Biochemist: The target is a helix-turn-helix transcriptional regulator from Bacteroidota, possibly just one domain of it: MQQENSEELSEREREVLQKIALGKTNKEVANELFISTHTVISHRKNITRKLGIKTVSGLTVYAILNQIISMEDIS

The binder is a nanobody, numbered sequentially along its chain, and starts as: QVQLVESGGGLVQPGGSLRLSCAASRSDLSDYAVGWYRQAPGKERESVASHISEDLTTYADSVKGRFTISRDNAKNTVYLQMNSLKPEDTAVYYCTTANIESIRLSWGQGTQVTVSS

Modelled complex:
């Protein structure tokens, strides 16, 4: 069986990605997940590295195409 | 706005193969992320495959190793090669594209794939 990415997103990273794709700021993400903004920034760096996507718009597209969020969620 | 037309569906026996095509018009797909979704009767639509960049392709676990997404930018076309087909792959398959800059999605009308003896 072929693995997905060479480094899969962790469950926490998927939660961070979901909120970023919905347009949340680092502070909002931190408050909602009960973590520090430093931890959010660290997760964002790991997400960017694992996916090879450096823009918020690219991350949003990834999240939509992989059903992490729906198109209705971004209106 | 991109217009998408899926084709290549049909009736096939288990273990068989099909190649779906998604032809785009009105826009050049080379700047777009692309994907395939499917919806079986009575089920929610599910993501099957996505190609976001040359270095990032994803597959649903249920199709990994059997399906391959690809694109031919010269023909402005996206493909889904489906091998080792199973009855549970029966669904309407939809092509979608997303413009990364504007986060705008486009969807086709779908093509029916039926895997049955």

What is the site like?

Structural biologist: It combines the target's N-terminal loop with a mostly helical surface bearing L51, I53, V61, Y62, I64, L65 and M71. The starting nanobody has no reliable placement on the target. Nothing here is measured; all structures and binding effects are computed.

Biochemist: With I52→V + L56→Y, does the binder hold on any differently?

Structural biologist: Yes, it is predicted to lose hold. These CDR2 swaps shorten one side chain and make another aromatic, but neither design docks reliably, so contacts can't explain it.

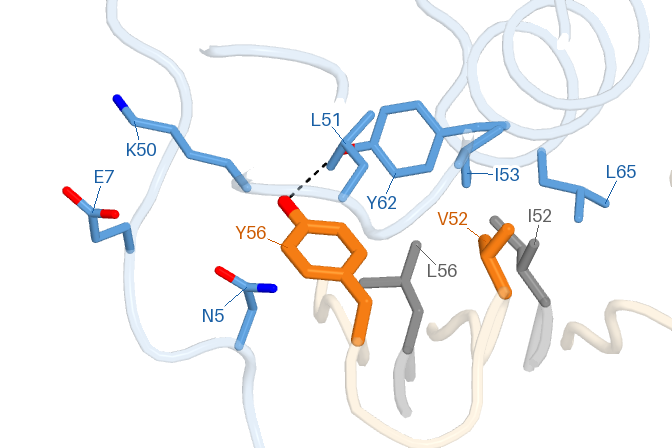
I52→V + L56→Y near target L51, Y62 and L65, with old side chains gray, new ones orange and target residues blue. These views use one predicted model apiece and draw its polar contacts as dashes; the discussion ignores those that don't recur across predictions.

Biochemist: Is Y59→G + N99→G worth synthesizing for tighter binding?

Structural biologist: No, it is expected to bind worse. Glycines might loosen CDR2 and CDR3, though there is no dependable complex to inspect.

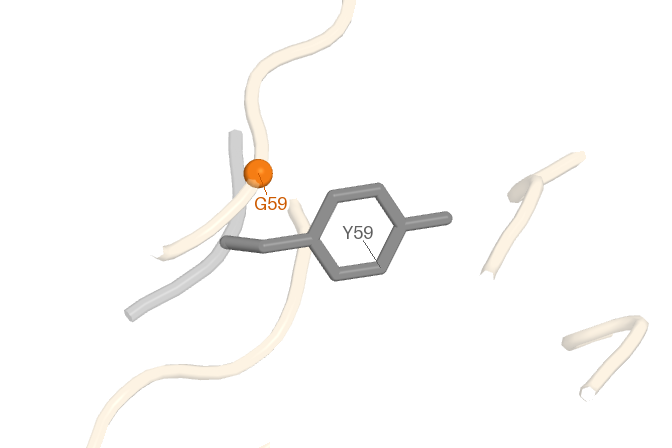
Y59→G, with no target residue close enough to draw.

Biochemist: Does L56→V + A98→R bind more tightly than the running best?

Structural biologist: No, predicted binding is weaker. Trimming CDR2 and adding a charge to CDR3 leaves the placement unresolved, and the start remains the running best.

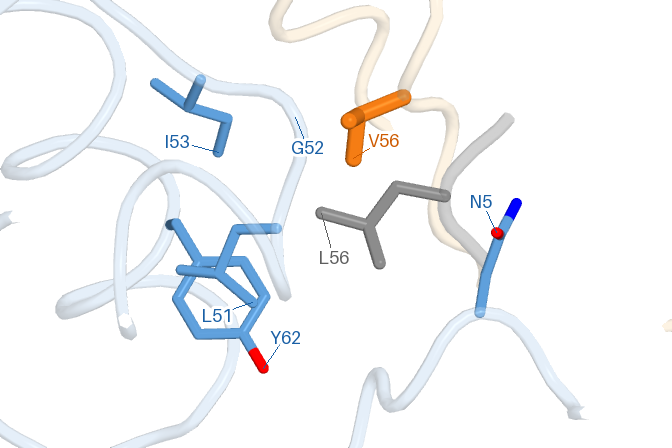
L56→V near target L51, I53 and Y62.

Biochemist: Is I100→M + I103→G likely to make the binder stickier?

Structural biologist: Yes, it is modelled as stickier and becomes the running best. A defined complex appears, with CDR3's M100 lying against target I53, G58 and V61 while its backbone hydrogen-bonds to target S57 and G58. Binder G103 only grazes target S57 and V61. Flexible methionine may fit where branched isoleucine cannot, or glycine may free the loop.

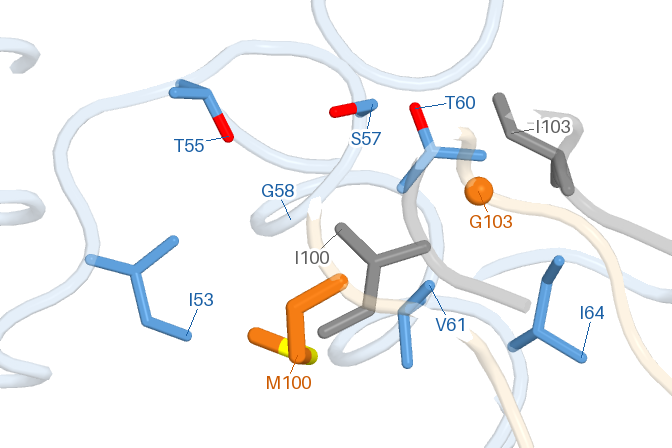
I100→M + I103→G near target I53, S57, G58 and V61.

Biochemist: Does D55→W + L56→Y leave affinity intact?

Structural biologist: No, predicted affinity drops sharply. In CDR2, D55 just brushes target N5, while L56 nestles against target Q3, L51 and Y62. The mutant has no reliable placement, perhaps because two aromatic rings crowd this area.

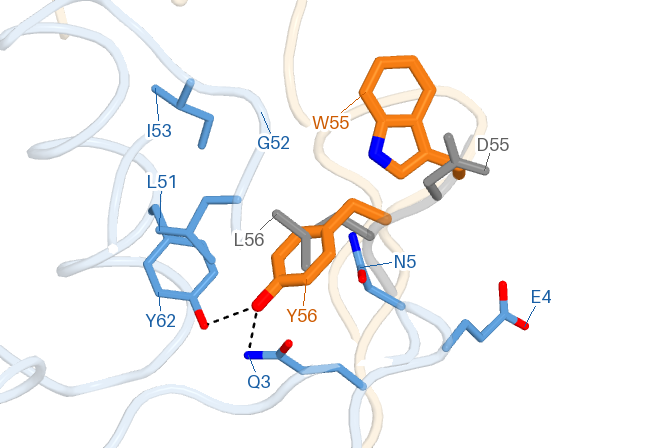
D55→W + L56→Y near target Q3, N5, L51 and Y62.

Biochemist: Does D55→I + G103→N compromise binding?

Structural biologist: Yes, in the prediction it does, and the docking becomes uncertain. Both original residues make only glancing contact, so the contacts offer little explanation.

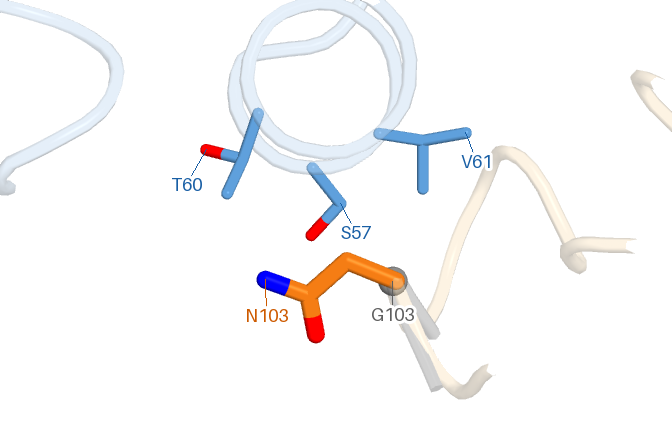
G103→N near target S57, T60 and V61.

Biochemist: Does T57→I + T96→I change the binder's hold?

Structural biologist: Yes, it is predicted to hold better, and both swaps carry forward. In CDR3, T96 hardly reaches target L65, whereas I96 rests against target L65 and M71, a good chemical match. That may outweigh two lost backbone hydrogen bonds, from binder position 57 to target E4 and from binder M100 to target S57. The new I57 makes no consistent contact here.

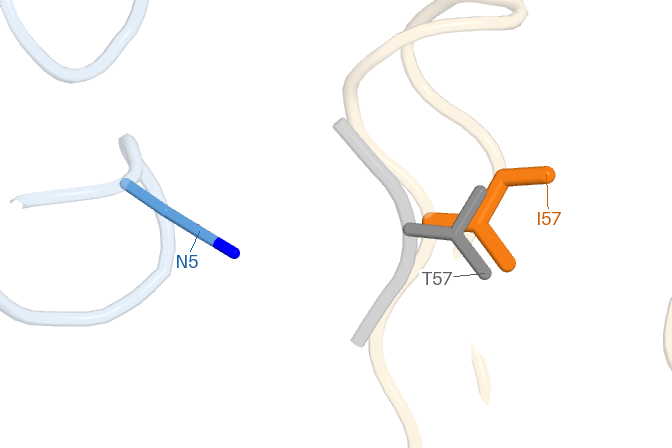
T57→I near target N5.

Biochemist: Would L56→M + I96→W be worth making?

Structural biologist: No, it is expected to bind far worse. Binder L56 fits against target L51 and Y62, and binder I96 against target L65 and M71. The replacements are hydrophobic too, yet no clear complex emerges, suggesting that shape matters.

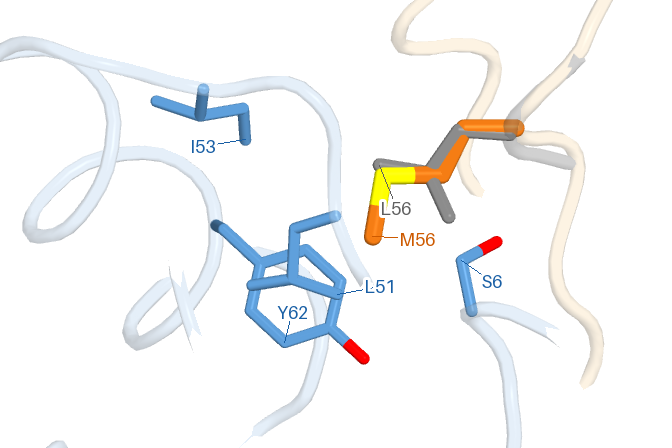
L56→M, laid onto the earlier design's pose, near target L51, I53 and Y62.

Biochemist: Does I96→T + M100→F bind more tightly?

Structural biologist: No, computed binding is much weaker, with no settled placement. Threonine presumably gives up packing against target L65 and M71. But an earlier design docks with T96, so I also suspect the rigid ring replacing methionine beside target G58.

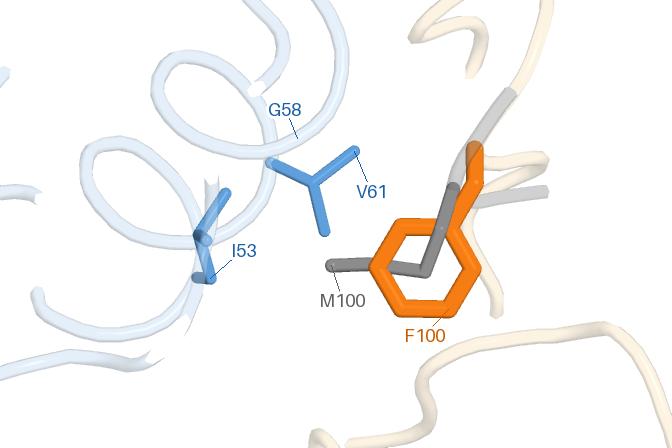
M100→F near target I53, G58 and V61.

Biochemist: Is S50→P + L56→F likely to be stickier?

Structural biologist: No, it is predicted to be far less sticky. In CDR2, S50 sits against target L65, and L56 against target L51 and Y62. The mutant can't be placed reliably; proline may disturb the strand, or phenylalanine may be too bulky.

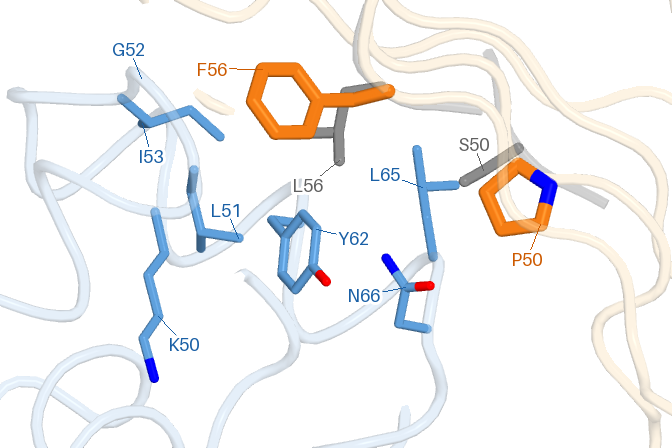
S50→P + L56→F near target L51, Y62, L65 and N66.

Biochemist: Is affinity intact with I52→L + A98→I?

Structural biologist: No, modelled affinity falls steeply. Binder position 52 keeps target Y62 and L65 and adds V61; position 98 keeps target V61 and adds I64 and L65. Binder L105 also reaches target M71. However, binder S47, L56 and M100 lose their packing against target Q67, L51 and I53, respectively. Extra central bulk may lever the surroundings apart.

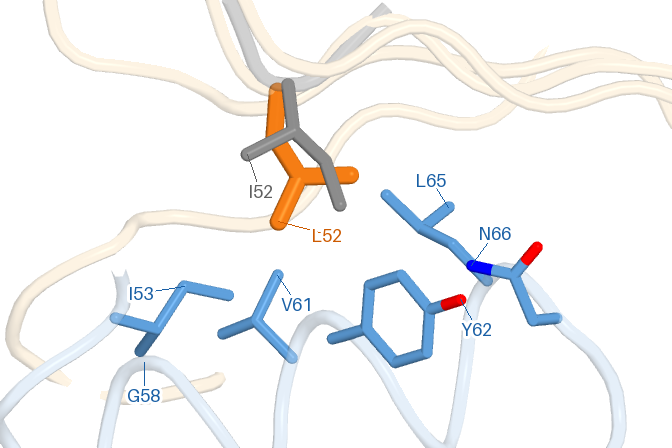
I52→L near target V61, Y62 and L65.

Biochemist: Does S50→I + L56→T compromise binding relative to the running best?

Structural biologist: Yes, predicted binding suffers. Binder I50 still meets target L65. Binder T56 keeps target Y62 but trades packing against target L51 for a hydrogen bond to its backbone. Despite new framework hydrogen bonds, binder M100 loses its bond to target G58, and binder L105 its packing against target I64. The gains apparently don't cover the losses.

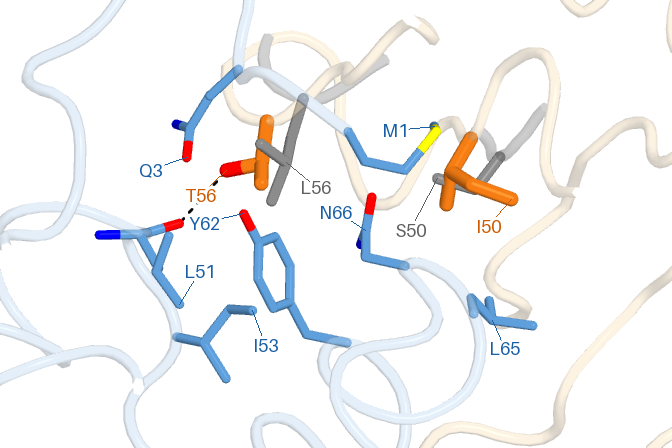
S50→I + L56→T near target L51, Y62 and L65.

Biochemist: With I96→A + S102→R, does it hold on differently?

Structural biologist: Yes, its predicted hold is much weaker, and its placement unclear. Alanine is probably too short to bridge target L65 and M71, while arginine adds bulk and charge where binder S102 only skims target S57.

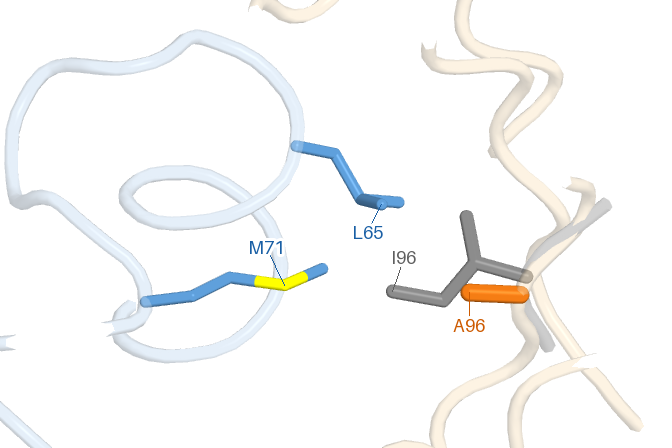
I96→A, laid onto the earlier design's pose, near target L65 and M71.

Biochemist: Is T58→A + L105→D worth synthesizing?

Structural biologist: Likely yes: predicted binding improves, making it the running best. In CDR2, T58 touches and hydrogen-bonds to target N66; A58 instead lies against target M1 and Q3. Binder S50 now bonds to target N66, and framework D61 and K64 to target Q2. In CDR3, D105 only brushes target I64 and I74, where leucine rested firmly on I64, and binder Y37 and S47 lose some packing. The new polar network may be the benefit, though neither swap is isolated.

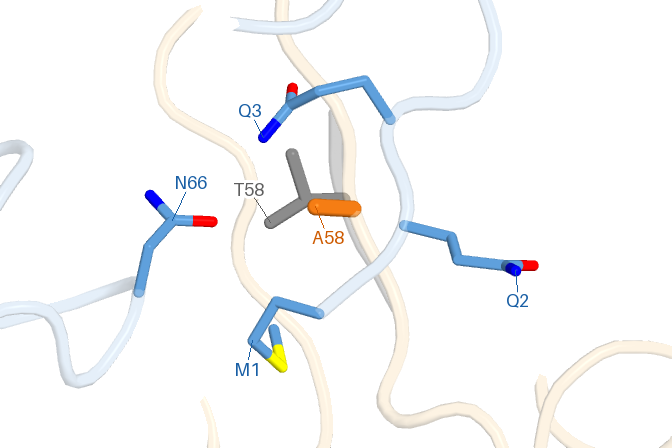
T58→A near target M1, Q2, Q3 and N66.

Biochemist: Does M100→Y + S102→T bind more tightly than that?

Structural biologist: No, it is computed to bind far more weakly, without a trustworthy placement. Binder M100 lies against target I53, G58 and V61, again with both backbone hydrogen bonds, while binder S102 is peripheral. Tyrosine, like phenylalanine, may not fit there.

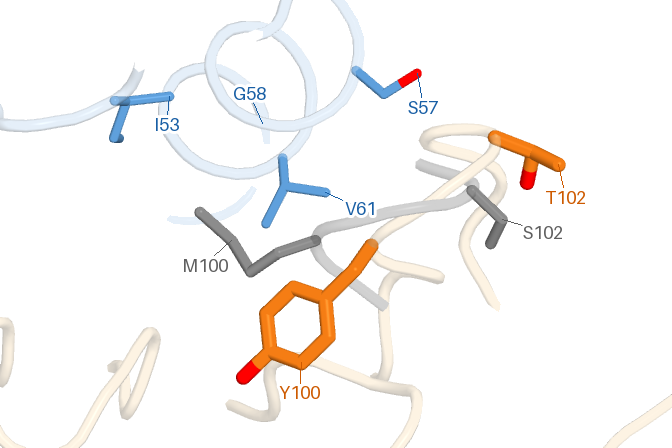
M100→Y + S102→T near target I53, S57, G58 and V61.

Biochemist: Is A33→G + S102→T likely to add stickiness?

Structural biologist: Yes, it is predicted to be stickier, and both swaps stay. Their own contacts don't explain why: CDR1's position 33 still grazes target V61 and L65, and binder position 102 grazes target S57. Binder I52 and D105 gain packing against target L65 and I64, respectively, suggesting subtle settling. Since T102 is tolerated here, tyrosine looks like the previous mutant's problem.

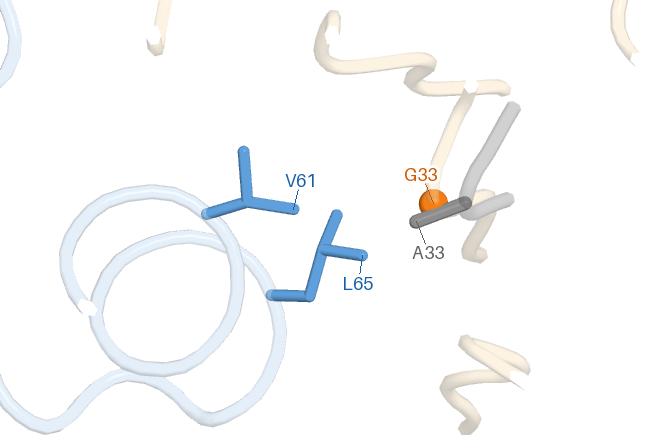
A33→G near target V61 and L65.

Biochemist: Does I52→W + D105→L leave affinity intact?

Structural biologist: No, predicted affinity drops greatly. Binder W52 adds target I53 and V61 to Y62 and L65, and binder L105 adds target V61 to I64. But binder L56 loses target I53, binder M100 loses its bond to target S57, and packing against target Q67 shifts from binder Y37 to S47. Tryptophan may displace its neighbours.

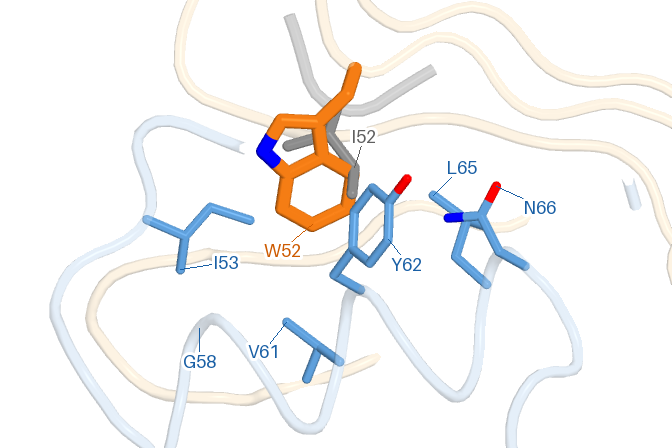
I52→W near target I53, V61, Y62 and L65.

Biochemist: Which design comes out best?

Structural biologist: The one with A33→G + T57→I + T58→A + T96→I + I100→M + S102→T + I103→G + L105→D, predicted to bind far better than the start, with a confidently modelled interface: QVQLVESGGGLVQPGGSLRLSCAASRSDLSDYGVGWYRQAPGKERESVASHISEDLIAYADSVKGRFTISRDNAKNTVYLQMNSLKPEDTAVYYCITANMETGRDSWGQGTQVTVSS

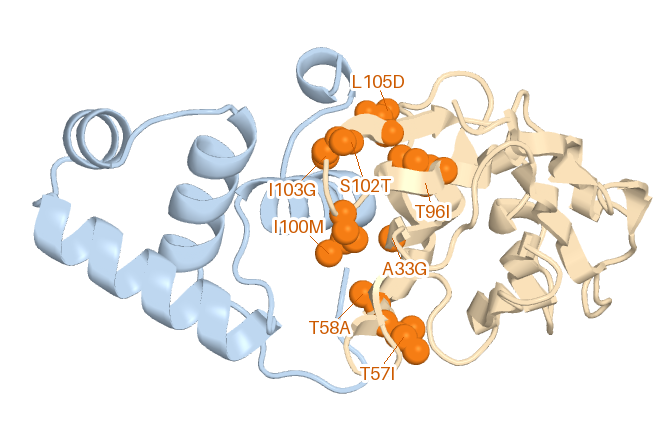
The whole final complex, with the target pale blue, the binder pale orange and side chains that differ from the start as orange spheres.

Biochemist: So what does this target want from a binder?

Structural biologist: The predictions favor moderately sized, nonaromatic hydrophobic side chains at the centre: binder M100 against target I53, G58 and V61, I96 against target L65, and I52 and L56 around target Y62. They also favor small residues at binder positions 33, 50, 58, 98 and 103, although the swaps come in pairs, so individual credit is tentative.

Around that centre, binder S50 hydrogen-bonds to target N66, D61 and K64 bond to target Q2, and the CDR2 backbone pairs with the target's N-terminal loop. Framework Y37 and W107 cover target M71. The predictions argue against aromatics at binder positions 52, 56, 96 and 100, against shrinking 56 or 96, and against gaining local contacts at the expense of those made by L56 and M100.